Side-chain swaps in a minibinder against a bacterial SAF domain-containing protein

The target is a SAF domain-containing protein from bacteria.

Target sequence: MAEDDLVAGSRLLRLDPADNVLVATGAVGPGPAGLHGGGTLRLLDAVTLGHKVAARDISAGEKILKYGVPIGSAVCNIAAGSHVHLHNMKSDYTPTHALAETAKGHPDA

Starting binder sequence: MPENLSPEEQEEKNKRIEEKARRNLRKRIGEFGPEEKKLLAFLIKYPDGVDLMSAEEMERKYREFLQ

The two are predicted to dock like this:
């Protein structure tokens, strides 16, 4: 019955060495979770596929780095292992798609 | 502080961020196994929307992508 830490495969993926968030490759946490490439992180929240967790403490105002690029900013302090989403970050990555709602004429080339 | 009055400038910034994200992912894709590569391919397809999706929407979109 003790829930041992880990499934053989790691459930947290760091997409770039510079990232301060990790991406869940499946449902994981709370509790110990393994990183692809080695290491573990204790999750404070349960997180599902594709969502982010803080790889370390992130201060309010700090850029959120994913894919090695800034995707947004923390709006409050975020503890390591916490789910990172719209409750504690804002996106600096605003899609212009919603403003230019001309669905036709979308070029692919 | 936010100056979204020039749609062309915002679109160009978004494109540069997306291009850099794709380049970074492609450089490291050989480090990942088959299941991780599926997620990376999905992230490349939806680089601007993924971070806004709820867990339910993410699961639905990912399942759709895998078909």
């Amino acid at each position: 019955m003790a829930e041992d830490d880990l499934v053989a495969g790691s459930r947290l993926l760091r997409l770039d060495p510079a990232d301060n968030v990790l991406v869940a490759t499946g449902a994981v946490g709370p509790g110990p979770a393994g990183l692809h490439g080695g290491g573990t992180l204790r999750l404070l929240d349960a997180v599902t596929l594709g969502h982010k967790v803080a790889a370390r403490d992130i201060s309010a105002g700090e850029k959120i780095l994913k894919y090695g690029v800034p995707i947004g900013s923390a709006v409050c302090n975020i503890a390591a292992g916490s789910h990172v989403h719209l409750h504690n970050m804002k996106s600096d990555y605003t899609p212009t798609h919603a403003l230019a709602e001309t669905a036709k004429g979308h070029p692919d080339a | 502080m936010p100056e979204n009055l020039s749609p062309e400038e915002q679109e160009e910034k978004n494109k540069r961020i997306e291009e850099k994200a794709r380049r970074n992912l492609r450089k490291r894709i050989g480090e990942f196994g088959p299941e991780e590569k599926k997620l990376l391919a999905f992230l490349i397809k939806y680089p601007d929307g993924v971070d806004l999706m709820s867990a339910e929407e993410m699961e639905r979109k990912y399942r759709e992508f895998l078909q």

Every structure and every change in binding described here is a prediction, not a measurement.

The first candidate makes the swap M53N in the starting binder, which serves as the reference until a candidate improves on it. Predicted binding is about the same. From a loop, the backbone of M53 hydrogen-bonds to the target's H51 and H85, whereas N53 finds no lasting partner. The binder also shifts, and its D51 loses salt bridges to target K52 and K66. The contacts do not explain why this costs so little.

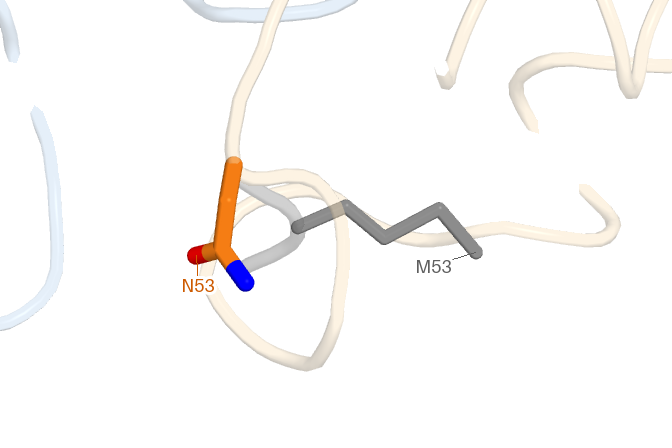
M53N, with the old binder laid onto the new pose, the old side chain gray and the new one orange; target residues, otherwise blue, are too distant to appear. The close-ups each come from a single predicted structure, whose polar contacts are dashed; a bond that most other predictions lack is treated as absent in the text.

L43M, in the binder's helix 2, leaves predicted binding essentially unchanged. Leucine and methionine both rest against the target's Y67, so a flexible hydrophobic side chain of similar size seems an adequate substitute.

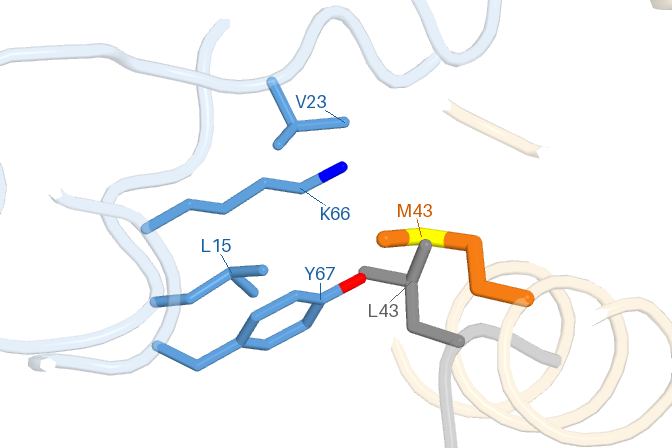
L43M with target residues L15, V23, K66 and Y67.

A candidate combining D48I, D51Y, A55R and Y62Q is predicted to bind more weakly. In helix 3, I48 gains contact with target Y93, but Y51 trades the aspartate's salt bridges to target K52 and K66, and a backbone hydrogen bond to H85, for contact with I71. In helix 4, R55 loses target T48 and Q62 only grazes target L49 and G50. The binder shifts as well. Lost charge pairing is a plausible cause, though no swap is isolated.

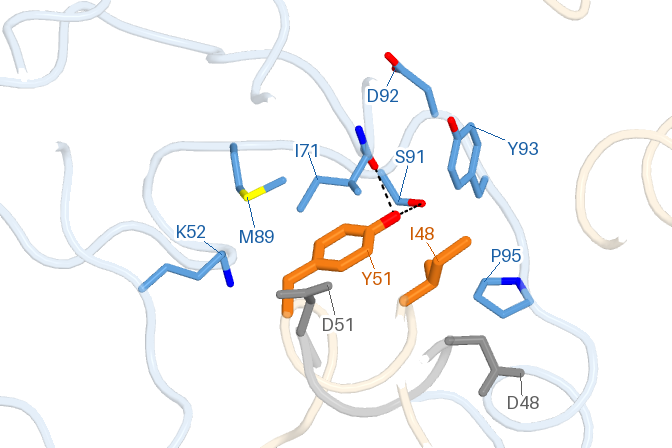
D51Y and D48I with target residues including K52, I71 and Y93.

With M58V, in helix 4, the binder is about as likely to bind, by the model. Methionine lies against target G50, while the shorter valine meets target L49 and the binder's V50 takes up the contact with G50. That rearrangement may compensate for the smaller side chain.

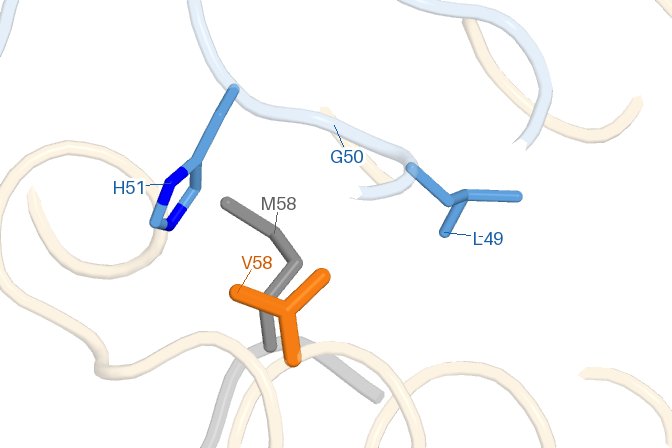
M58V beside the target's L49, G50 and H51.

N14Y, in helix 1, brings no clear predicted gain or loss. The asparagine touches target Y93 and hydrogen-bonds to the backbone of T94. Tyrosine bonds to the backbone of Y93 instead and spreads along the target's Y93, T94 and P95. Covering more surface does not by itself improve a design.

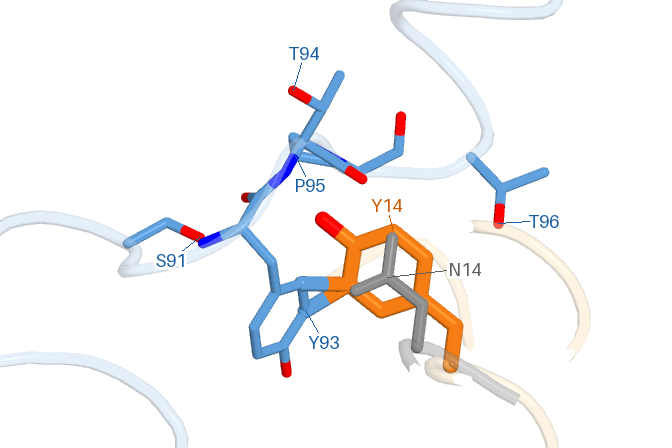
N14Y with target residues including Y93, T94 and P95.

Together, A21E, R28V, L39F and Y62L produce a large predicted loss. In the reference, these binder positions meet the target at Y67, at D16 and P17, at T25 and at L49, respectively. The candidate cannot be placed reliably on the target, so its contacts are unknown. Forcing a charged glutamate into alanine's small space could be costly, but any of the swaps might contribute.

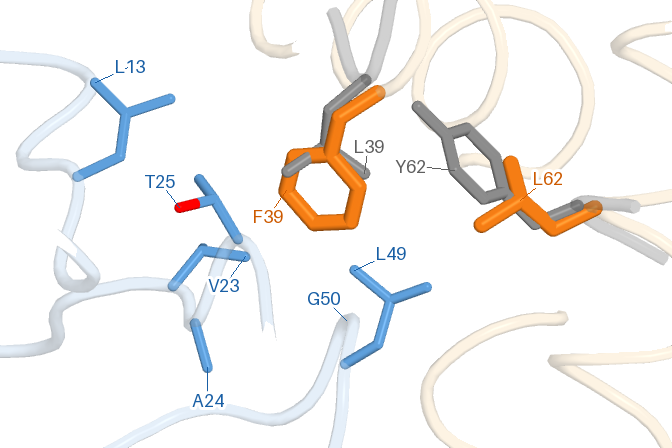
L39F and Y62L with target residues including L13, T25 and L49.

G49K, in helix 3, is predicted to bind more tightly and becomes the reference. Neither glycine nor lysine holds a steady contact with the target, and the binder's A55 loses its contact with target T48, so the interface offers no explanation. Lysine favors a helix more than glycine does and may steady the binder's own fold.

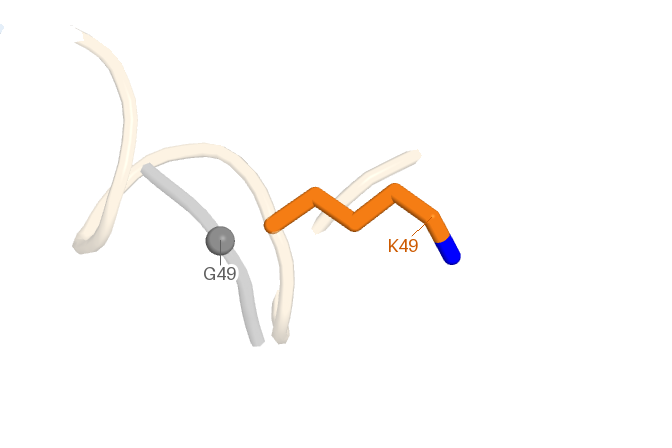
G49K, with no target residue near enough to be drawn.

Adding F32I, A55E, E59Q and Y62W to this reference reduces predicted binding. The binder's loop residue F32 lies against target L13 and H36, whereas isoleucine only skims L13. E55 exchanges a backbone hydrogen bond to target H51 for hydrogen bonds to T48, position 59 stays peripheral, and W62 keeps the contact with target L49. Losing the ring at 32 may outweigh the new polar contacts, although the effects cannot be separated.

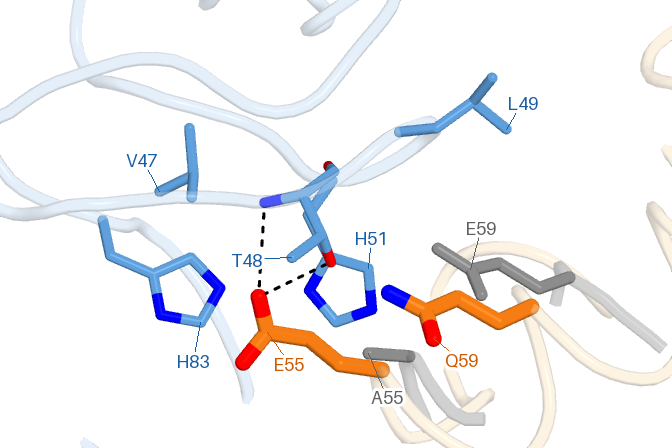
A55E and E59Q with target residues including T48, L49 and H51.

D48L, in helix 3, gives a large predicted gain and joins G49K in the reference. The aspartate sits against target Y93, and leucine reaches both Y93 and I71. Nearby, the binder's P47 settles against target Y67 and its D51 against target K52. The likely reason is that a hydrophobic and aromatic patch suits leucine better than a carboxylate, which is costly to remove from water. Isoleucine also reaches Y93 in the earlier combination, where the accompanying swaps may mask a benefit.

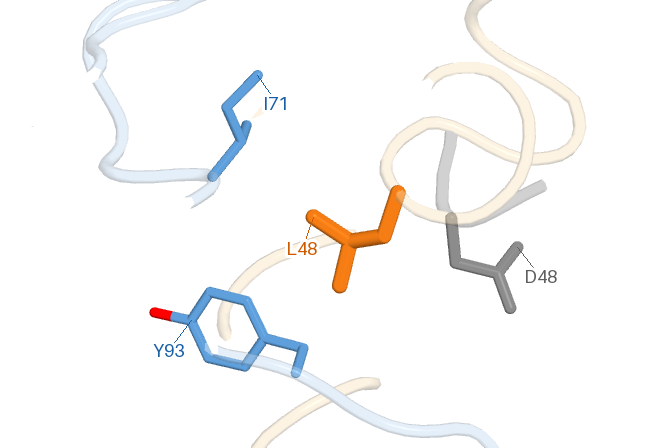
D48L with the target's I71 and Y93.

Predicted binding holds level with K13Y, in helix 1. Lysine contacts target Y93, while tyrosine only brushes the target's P70 and D92. The lysine's contact therefore appears dispensable.

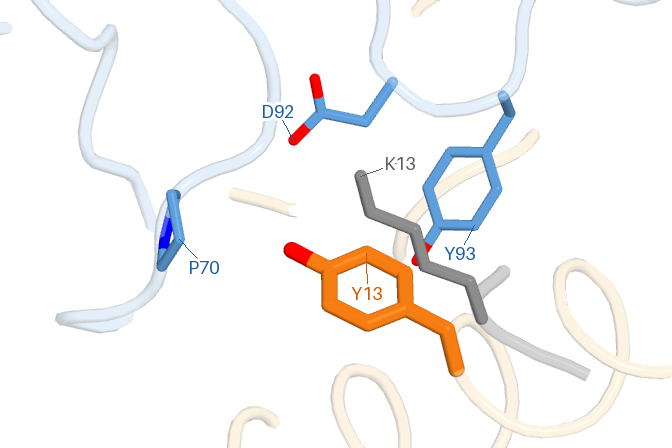
K13Y near target P70, D92 and Y93.

L40V, in helix 2, also makes little difference to predicted binding. Leucine nestles against target L13 and L15, which the shorter valine scarcely reaches. The binder's L25 and L43 both gain contact with L15, perhaps making up for what valine leaves uncovered.

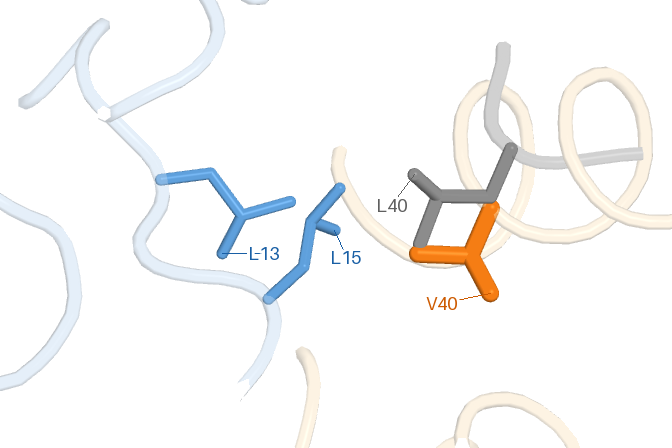
L40V with target L13 and L15.

A candidate carrying P7V, L25V, R28K and S54V is predicted to bind about as tightly as the reference. V7 picks up target T96, V25 retains target Y67, and position 54 remains at the fringe. K28 keeps arginine's contacts with target D16 and P17 and adds a salt bridge to D16. Such a bridge may add little when it competes with water. None of these swaps is carried forward.

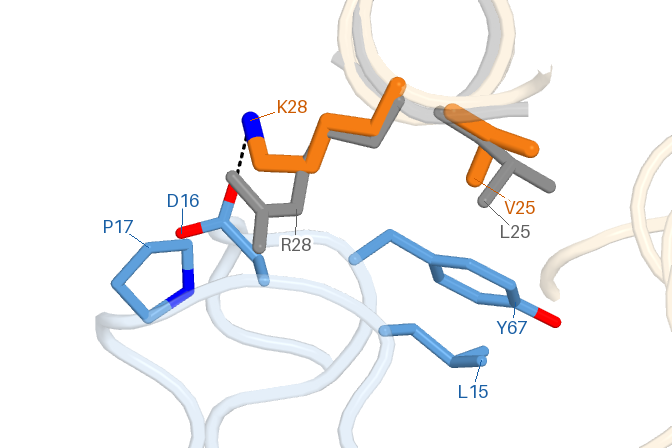
R28K and L25V with target L15, D16, P17 and Y67.

L43K makes the binder far less likely to bind, by the model. In this reference, L43 makes only light contact with target V23 and Y67. Lysine presses against V23 and hydrogen-bonds to the backbone of target G50, but brings its positive charge close to the target's K66. Since uncharged methionine is tolerated here in the starting binder, repulsion and the burial of a charge are the probable causes.

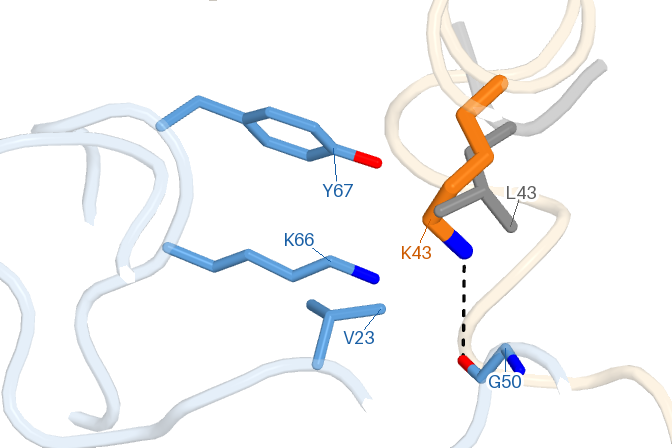
L43K among target residues V23, G50, K66 and Y67.

L40F is predicted to bind more weakly. Phenylalanine keeps leucine's contacts with target L13 and L15, while the binder's L39 loses target L49 and its L48 loses target I71. The same losses accompany the tolerated L40V, however, so they cannot account for the result alone. The position may accept a smaller side chain more readily than a bulky, rigid ring.

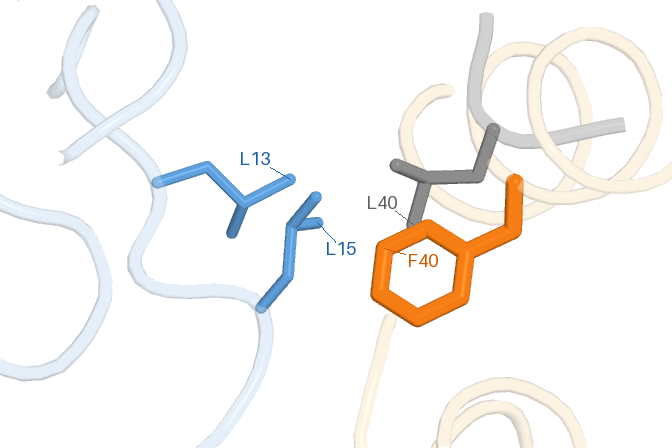
L40F with target L13 and L15.

For M58T, the outcome is a predicted loss. Methionine here rests against target G50 and H51, whereas threonine makes only glancing contact with them and L49. The binder's L40 also loses target L13 and L15. Valine, nearly the same shape as threonine, is tolerated in the starting binder, which suggests that the polar hydroxyl matters more than the shortening.

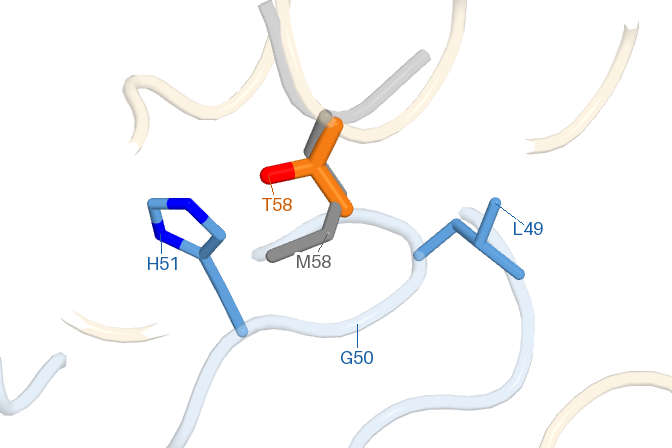
M58T beside target L49, G50 and H51.

N24L, in helix 1, leaves predicted binding about where it is. Asparagine's hydrogen bond to the backbone of target Y67 gives way to nonpolar contact with the target's L15 and Y67. The exchange, along with scattered contact changes elsewhere, seems to balance out.

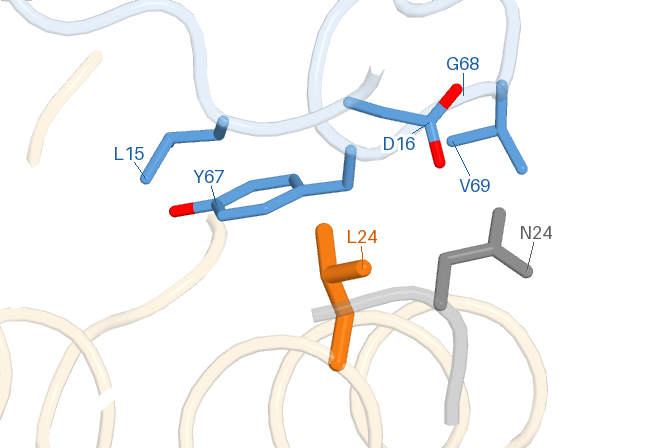
N24L with target residues including L15, Y67 and V69.

Combining M1G, K13Y, K20R and M58V improves predicted binding, and this candidate becomes the reference. G1 just reaches target K63, Y13 loses target Y93, and R20 preserves lysine's contact with target V69. V58 lightly touches target L49, G50 and H51. Elsewhere the contacts change just as they do with M58T, so they do not explain the gain. K13Y and M58V are each neutral alone, the latter in the starting binder, leaving M1G, K20R or a joint effect as possible causes.

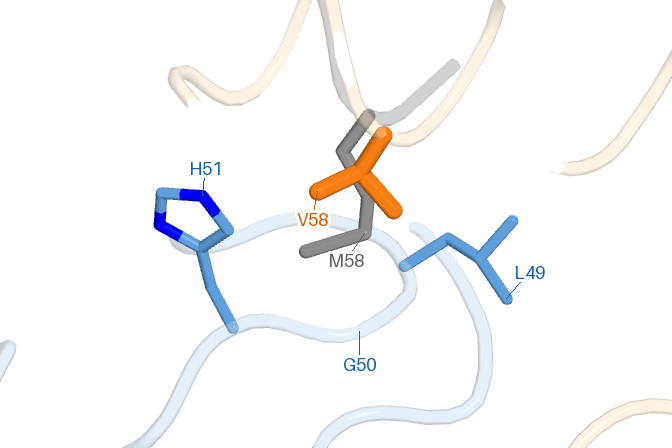
M58V with the target's L49, G50 and H51.

With P2K, R28K, F32D and K61A, the binder is predicted to bind far more weakly. K2 brings a positive charge near the target's K90, and D32 gives up phenylalanine's contacts with target L13 and H36. K28 moves from target D16 and P17 toward L13, R14 and L15, while A61 loses only a faint contact with target A109. R28K also occurs in a neutral combination, so the lost ring and the charge repulsion are likelier explanations, though neither is tested alone.

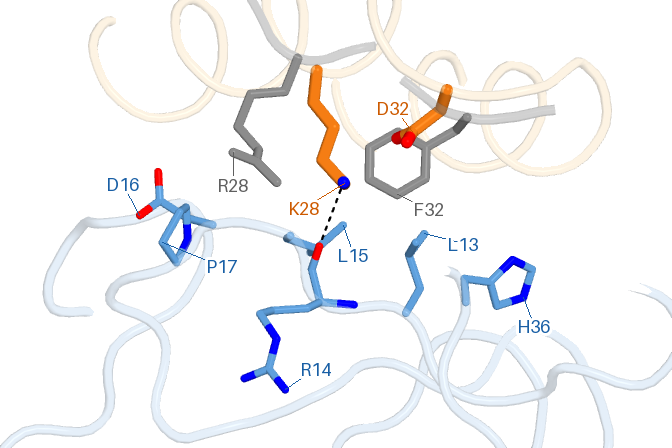
R28K and F32D with target residues L13 through P17 and H36.

The best design overall carries M1G, K13Y, K20R, D48L, G49K and M58V. It is predicted to bind far more tightly than the starting binder, and its interface is modelled with confidence.

Final binder sequence: GPENLSPEEQEEYNKRIEERARRNLRKRIGEFGPEEKKLLAFLIKYPLKVDLMSAEEVERKYREFLQ

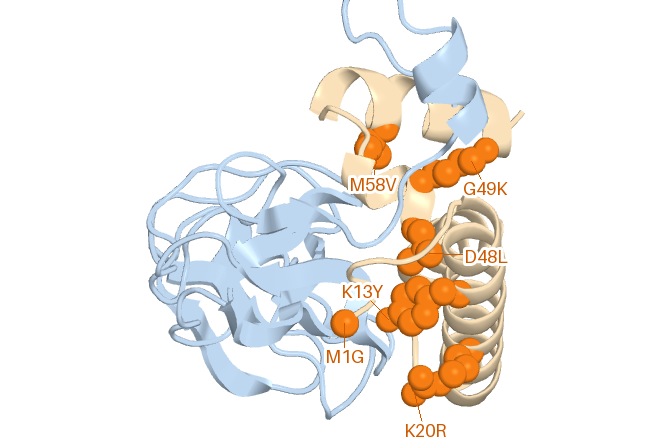
The whole final complex, with the target pale blue, the binder pale orange and the side chains that differ from the start shown as orange spheres.

Against this target, the predictions favor a broad hydrophobic face supported by well-placed polar contacts. The clearest preference is for leucine over aspartate at binder position 48, beside the target's Y93, which binder residues N14, K49 and L52 also surround in the final design. Lysine is preferred to glycine at 49, possibly for helix stability. The binder's nonpolar A21, L25, L43 and P47 gather around target Y67, its I17 and R20 cover target V69, and its aromatic F32 meets target L13 and H36. Binder L39 and Y62 lie against target L49.

The favored designs also keep an acidic side chain at binder position 51, opposite the target's K52 and K66. Backbone hydrogen bonds from binder M53 and A55 hold target H51, although the bonds at 53 appear dispensable in the starting binder. Binder positions 13, 14 and 24 tolerate quite different side chains, while 40 and 58 accept valine and 43 accepts methionine.

The predictions disfavor lysine at binder position 43, next to target K66, as well as a bulky ring at 40 and polar threonine at 58. With less certainty, because the evidence comes from combined swaps, they also argue against removing the ring at 32, replacing the aspartate at 51, or placing a negative charge at 21 or a positive one at 2.